Engineer: The target is a carboxymuconolactone decarboxylase-like domain-containing protein from Bacteroidota: MARLKALNPEEATGKTKELFDVVNSKMGMVPNMMRTMGNSPAALNAYLGFNAALNSASIGGRLGELIALTVAGENGCNYCNSAHSYIGDKIGLDAAAIEQARSGTSADPKINAALVFVKAILNSRGHVSDTAFEDIKAAGYNDTQIVEIVAKVSLSIYTNYLNIVAGTDIDFPKLTPIQKN

The starting nanobody, numbered sequentially along its chain, is: EVQLVESGGGVVQPGGSLRLSCAASGFTFDRYNMHWVRQAPGKGPEWVSSIKALFDSTLYADSVKGRFTISRDNSKNTLYLQMNSLRPEDTALYYCARTDLLAGFGSSDLDLIDYSSQGTLVTVSS

Analyst: All structures and outcomes here are predictions, with no measured affinities behind them.

Engineer: What does the first step, L59T+F105M, do?

Analyst: It gives a large predicted loss. Binder L59 originally rests against target N24, S25 and G28, and binder F105 against target V22, V23, K26, M27 and L48. The variant cannot be placed reliably, so poorer hydrophobic packing is only an inference.

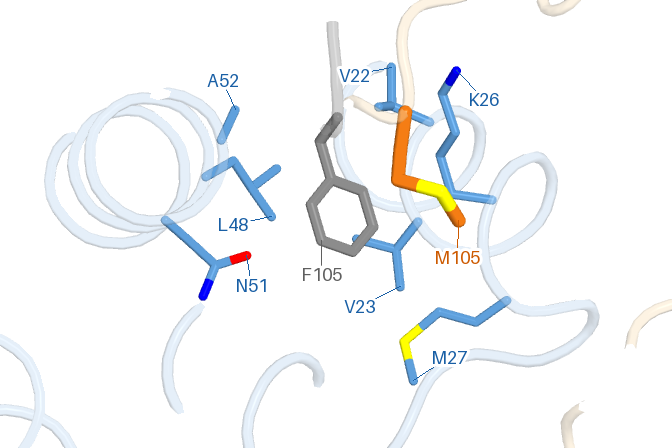
F105M is overlaid on the earlier pose near target V22, M27 and L48, with the old side chain gray, the new orange and target residues blue. Only one of the repeated predictions is pictured each time, with dashes for its possible hydrogen bonds; the text goes by what most predictions agree on, which may be fewer bonds.

Engineer: How about G104L+L112W on the starting design?

Analyst: That is computed to be unfavorable. Binder G104 grazes target K26 and A52, while binder L112 has no consistent partner. Added bulk may disturb their loop, but no dependable pose shows how.

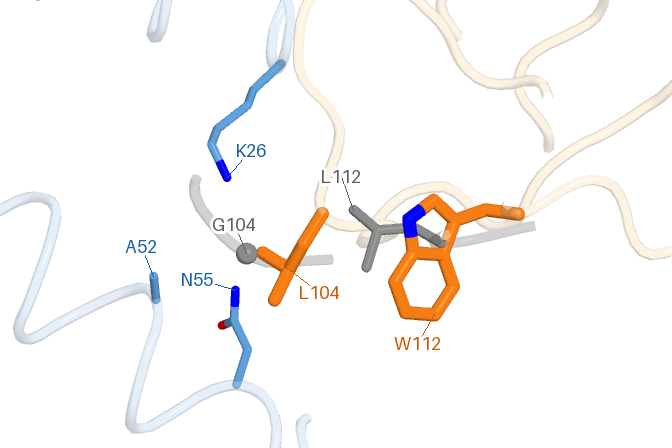
G104L+L112W is shown with target K26, A52 and N55.

Engineer: And R31W+K52H?

Analyst: The calculation strongly disfavors it. Binder R31 lies against target K90 and G92. Binder K52 hydrogen-bonds to the target's S25 backbone and contacts K26 and M27. Histidine may lack lysine's reach, though the new arrangement is uncertain.

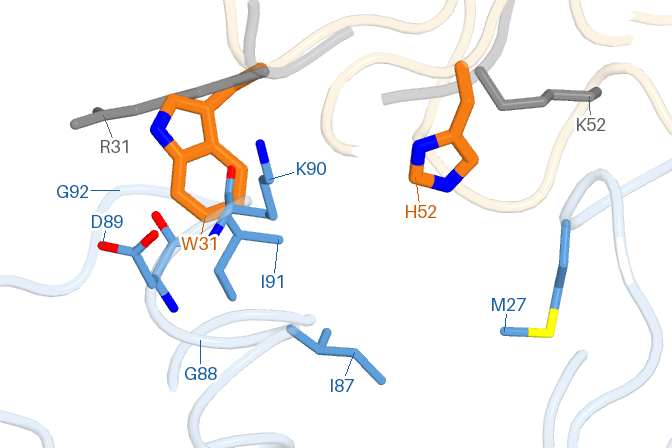
R31W+K52H is overlaid on the earlier pose beside target M27, K90 and G92.

Engineer: What happens with L102N+F105P?

Analyst: It is predicted to be deleterious. Binder L102 contacts target G61 and I91, and its backbone hydrogen-bonds to target N55. The variant has no reliable pose, but polar asparagine and the removal of binder F105's aromatic ring could both cost nonpolar contact.

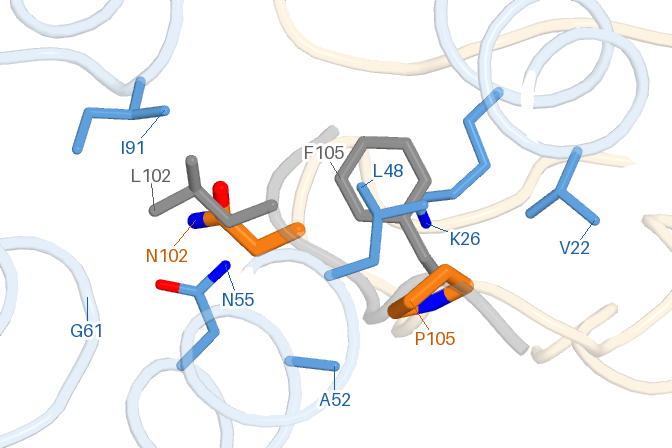
L102N+F105P appears with target V22, L48, N55 and I91.

Engineer: How does L59N+S108V compare?

Analyst: It is far inferior by the score. Binder S108 has no steady partner, whereas binder L59 covers target N24, S25 and G28. Losing that leucine is again a plausible cause, although the new contacts are unresolved.

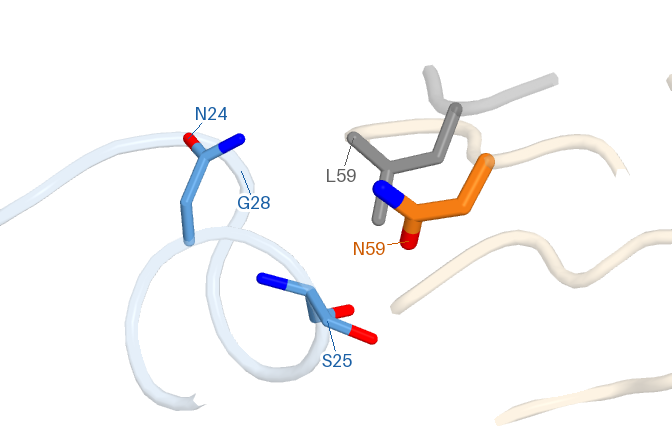
L59N is shown beside target N24, S25 and G28.

Engineer: What about K52E+L59H?

Analyst: The predicted loss is large. Glutamate cannot donate binder K52's hydrogen bond to the target's S25 backbone, and histidine replaces the leucine against that same stretch. Without a trustworthy pose, either could be responsible.

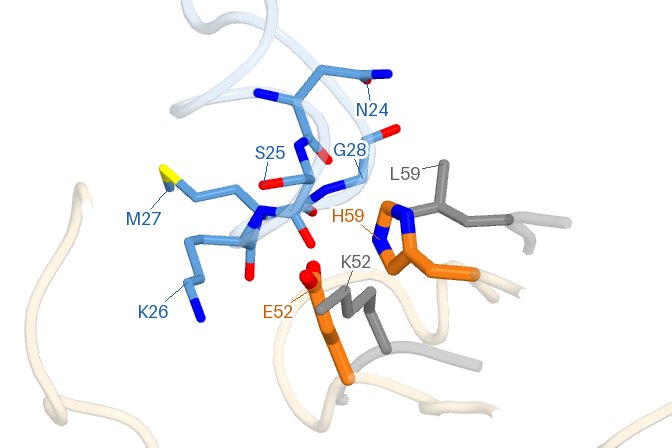
K52E+L59H appears with target N24 through G28.

Engineer: And A53H+F105V?

Analyst: It is computed to be very unfavorable. Binder A53 only brushes target Y86 and K90. Histidine might crowd them, and valine may be too short to span target V22 and L48 as phenylalanine does. The variant's placement is uncertain.

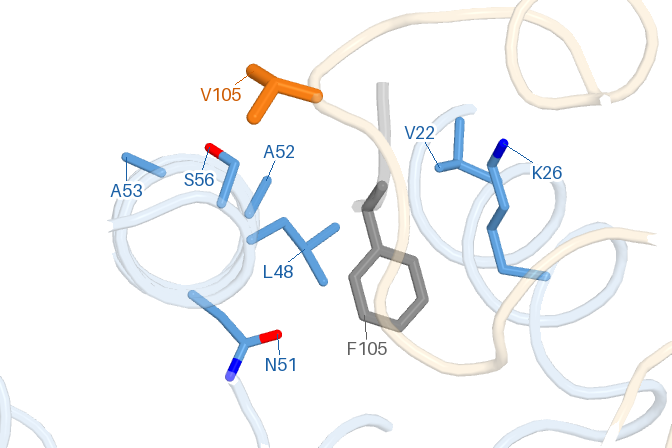
F105V is overlaid on the earlier pose near target V22, K26 and L48.

Engineer: What does S57M+S108H give?

Analyst: A large predicted loss. Binder S57 sits against target G28 and hydrogen-bonds to its backbone. No convincing pose emerges; methionine may not fit so close to the main chain, though S108H could also contribute.

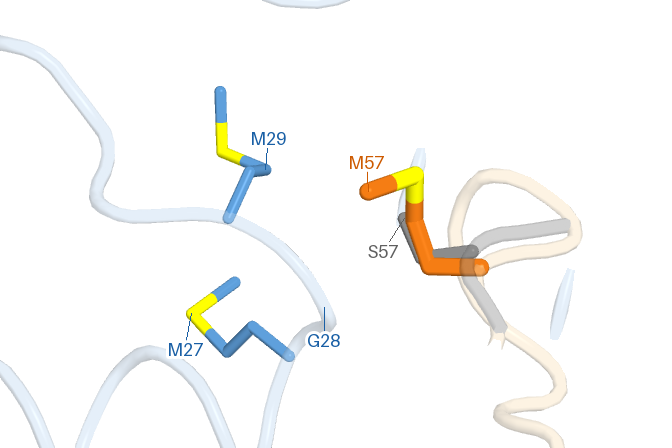
S57M is shown with target M27, G28 and M29.

Engineer: How does R31W+A53N fare?

Analyst: It is disfavored by the calculation, so the start remains the running best. Both original binder residues lie near target K90, and their replacements cannot be located confidently. The loss is smaller than with R31W+K52H, suggesting K52H costs more than A53N.

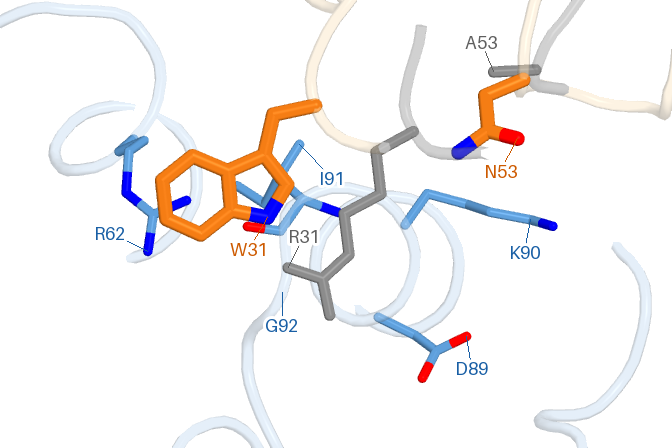
R31W+A53N appears beside target K90, I91 and G92.

Engineer: What about F29I+S57A?

Analyst: This is a predicted gain and becomes the running best. Binder A57 stays against target G28 without serine's hydrogen bond, so small size may matter more there than polarity. Binder position 29 has no steady target contact before or after. The contacts do not explain the gain.

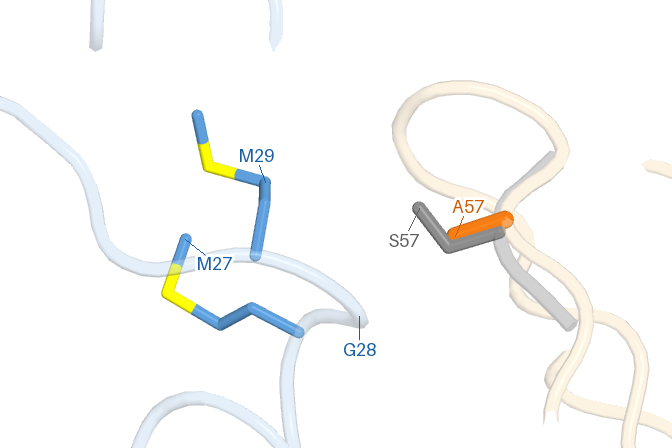
S57A is shown with target M27, G28 and M29.

Engineer: From there, what does L102R+A103G do?

Analyst: It is inferior by the score. Binder R102 gives up leucine's contacts with target G61 and I91 and merely grazes N55. Binder position 103 loses its backbone hydrogen bond to target K26. Binder R31 also parts from target G92, and binder K52 from target K26. Charge on a nonpolar patch and a looser loop are both plausible causes.

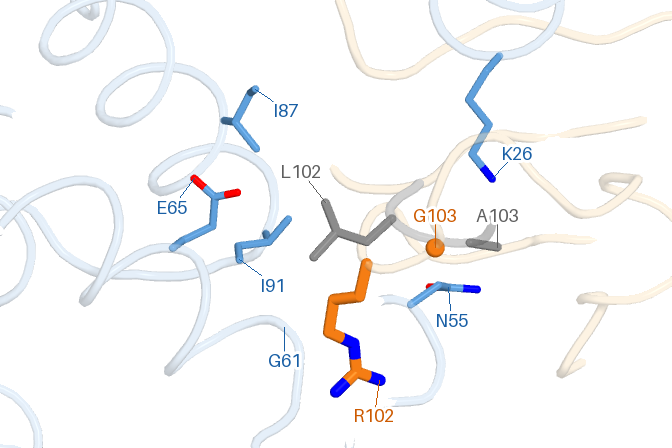
L102R+A103G appears with target K26, N55, G61 and I91.

Engineer: And L54T+L101F?

Analyst: That is predicted to be deleterious. Binder L54 contacts target Y86, I87 and K90; threonine keeps Y86 and hydrogen-bonds to the target's M27 backbone. Binder F101 retains target I91, trades K90 for I87 and loses a backbone hydrogen bond to target K26. Binder N33 gains a bond to that lysine's backbone, but the new polar contacts apparently do not compensate.

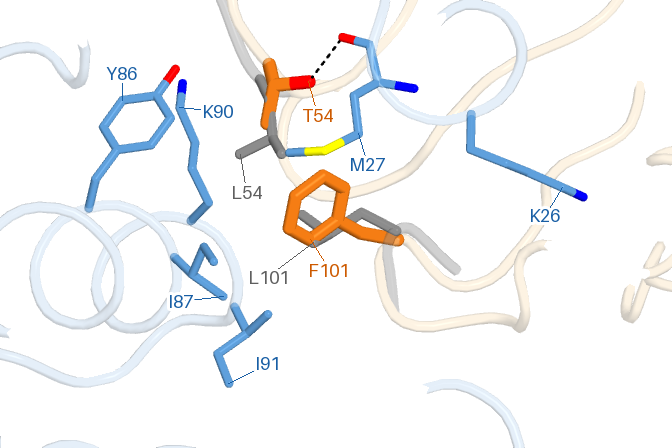
L54T+L101F is shown with target M27, Y86, I87, K90 and I91.

Engineer: How does D100N+L112E compare?

Analyst: The calculation favors it, and both mutations carry forward. Binder position 100 still has no steady target contact, E112 now brushes target K26, and binder K52 gains a hydrogen bond to that residue's backbone. Glutamate may complement the lysine's charge, but neither mutation is tested alone.

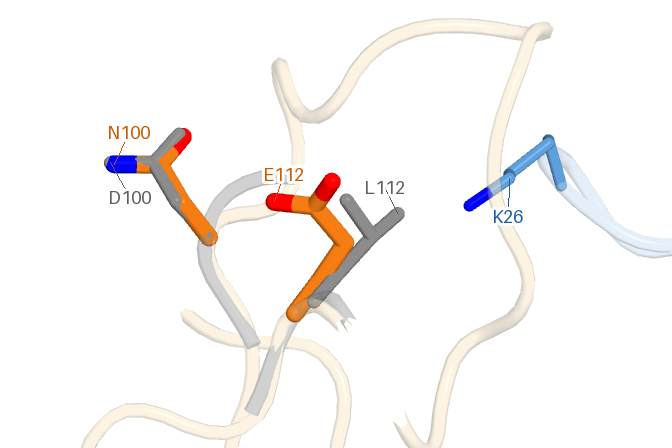
D100N+L112E appears with target K26.

Engineer: What happens with D30G+F105L?

Analyst: It is computed to be unfavorable. Binder F105 spans target V22, V23, K26, M27, L48 and N51, whereas leucine keeps only L48, suggesting the broad ring fills this patch better. Binder position 30 loses its light touch on target K90, and binder G104 its backbone hydrogen bond to target K26, although binder L102 gains contact with target N55.

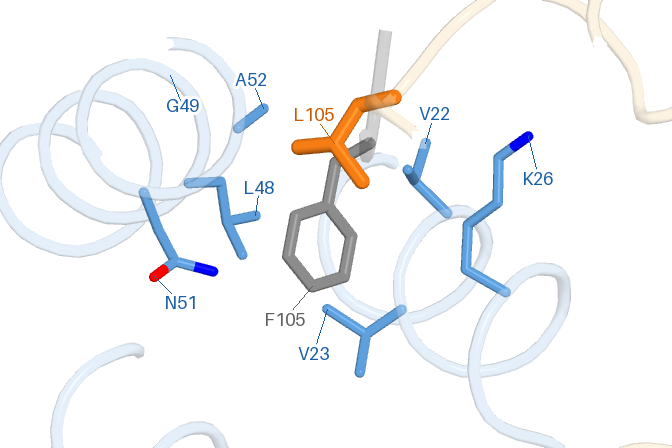
F105L is shown among target V22, V23, K26, L48 and N51.

Engineer: And K52G+S108A?

Analyst: It is strongly disfavored by the calculation. Glycine removes the binder side chain that bonds to the target's S25 and K26 backbones, while binder S108 only skims K26. That points toward K52G, although the variant has no dependable pose.

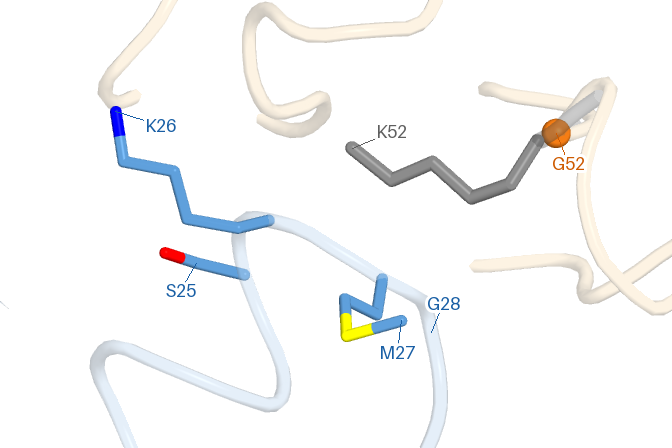
K52G appears beside target S25 through G28.

Engineer: What does G106D+S107R give?

Analyst: It is predicted to be beneficial and becomes the running best. Binder position 106 still grazes target A52, and binder position 107 keeps its backbone hydrogen bond to target K26. These unchanged contacts leave the gain unexplained.

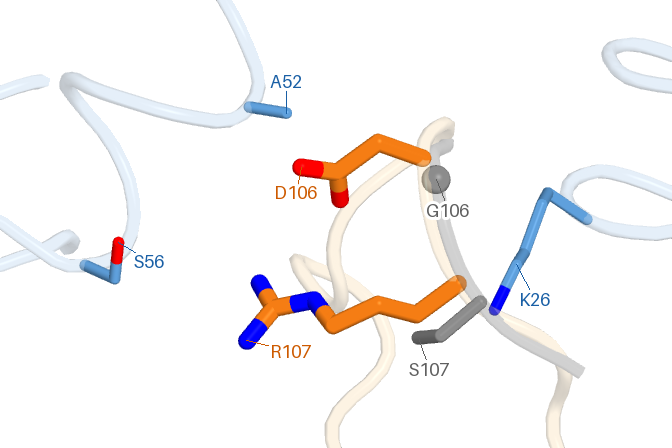
G106D+S107R is shown with target K26, A52 and S56.

Engineer: How about L102F+D106Y?

Analyst: It brings a predicted loss. Binder F102 keeps target G61 and I91, adding E65 and a backbone hydrogen bond to N55. Binder Y106 reaches target L19, V22, L48 and G49 and hydrogen-bonds to N45. However, binder L101 loses target K90. The larger rings may shift the loop, but the contacts offer no clear explanation.

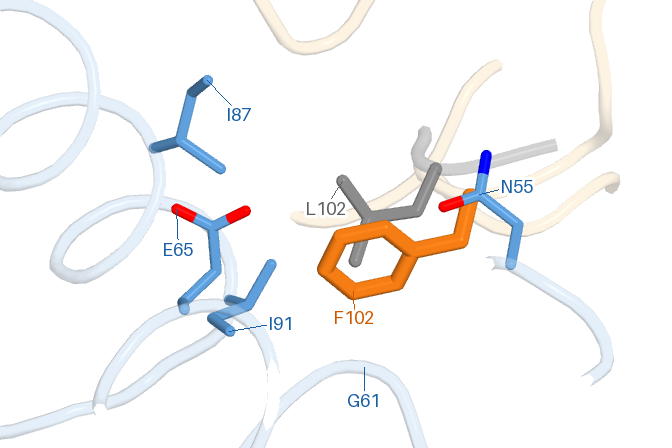
L102F appears with target N55, G61, E65 and I91.

Engineer: Which design is best overall?

Analyst: The one carrying F29I+S57A+D100N+G106D+S107R+L112E is far superior to the start by the score, with a moderately confident predicted interface. Its sequence is: EVQLVESGGGVVQPGGSLRLSCAASGFTIDRYNMHWVRQAPGKGPEWVSSIKALFDATLYADSVKGRFTISRDNSKNTLYLQMNSLRPEDTALYYCARTNLLAGFDRSDLDEIDYSSQGTLVTVSS

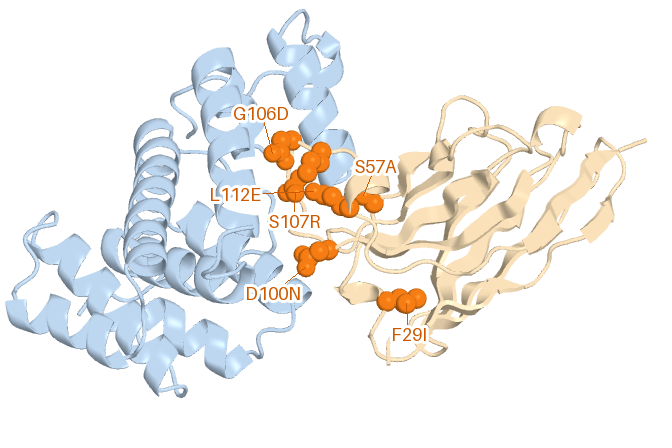
The final complex shows the target in pale blue and the binder in pale orange, with side chains that differ from the start as orange spheres.

Engineer: What does this target want from a binder?

Analyst: The predictions favor hydrophobic contacts combined with polar partners for target K26. They prefer phenylalanine at binder 105, against target V22, V23, M27 and L48. They favor leucines at binder 54, 101 and 102, together covering target Y86, I87, K90 and I91, and at binder 59, beside target N24 and S25. Binder R31 meets target K90 and G92, while binder F55, never varied, meets target M29, Y86 and F172.

In the final model, binder K52 hydrogen-bonds to the target's S25 and K26 backbones. Target K26 also bonds to the backbones of binder G104 and R107 and forms salt bridges with binder D109 and E112. That suggests keeping the binder's lysine and those acidic side chains, with a small residue at binder 57 against target G28.

The calculations argue against replacing binder K52 or F105, making the interface leucines polar, or adding bulk just to gain contacts. Because the mutations come in pairs, each single-position preference remains an inference.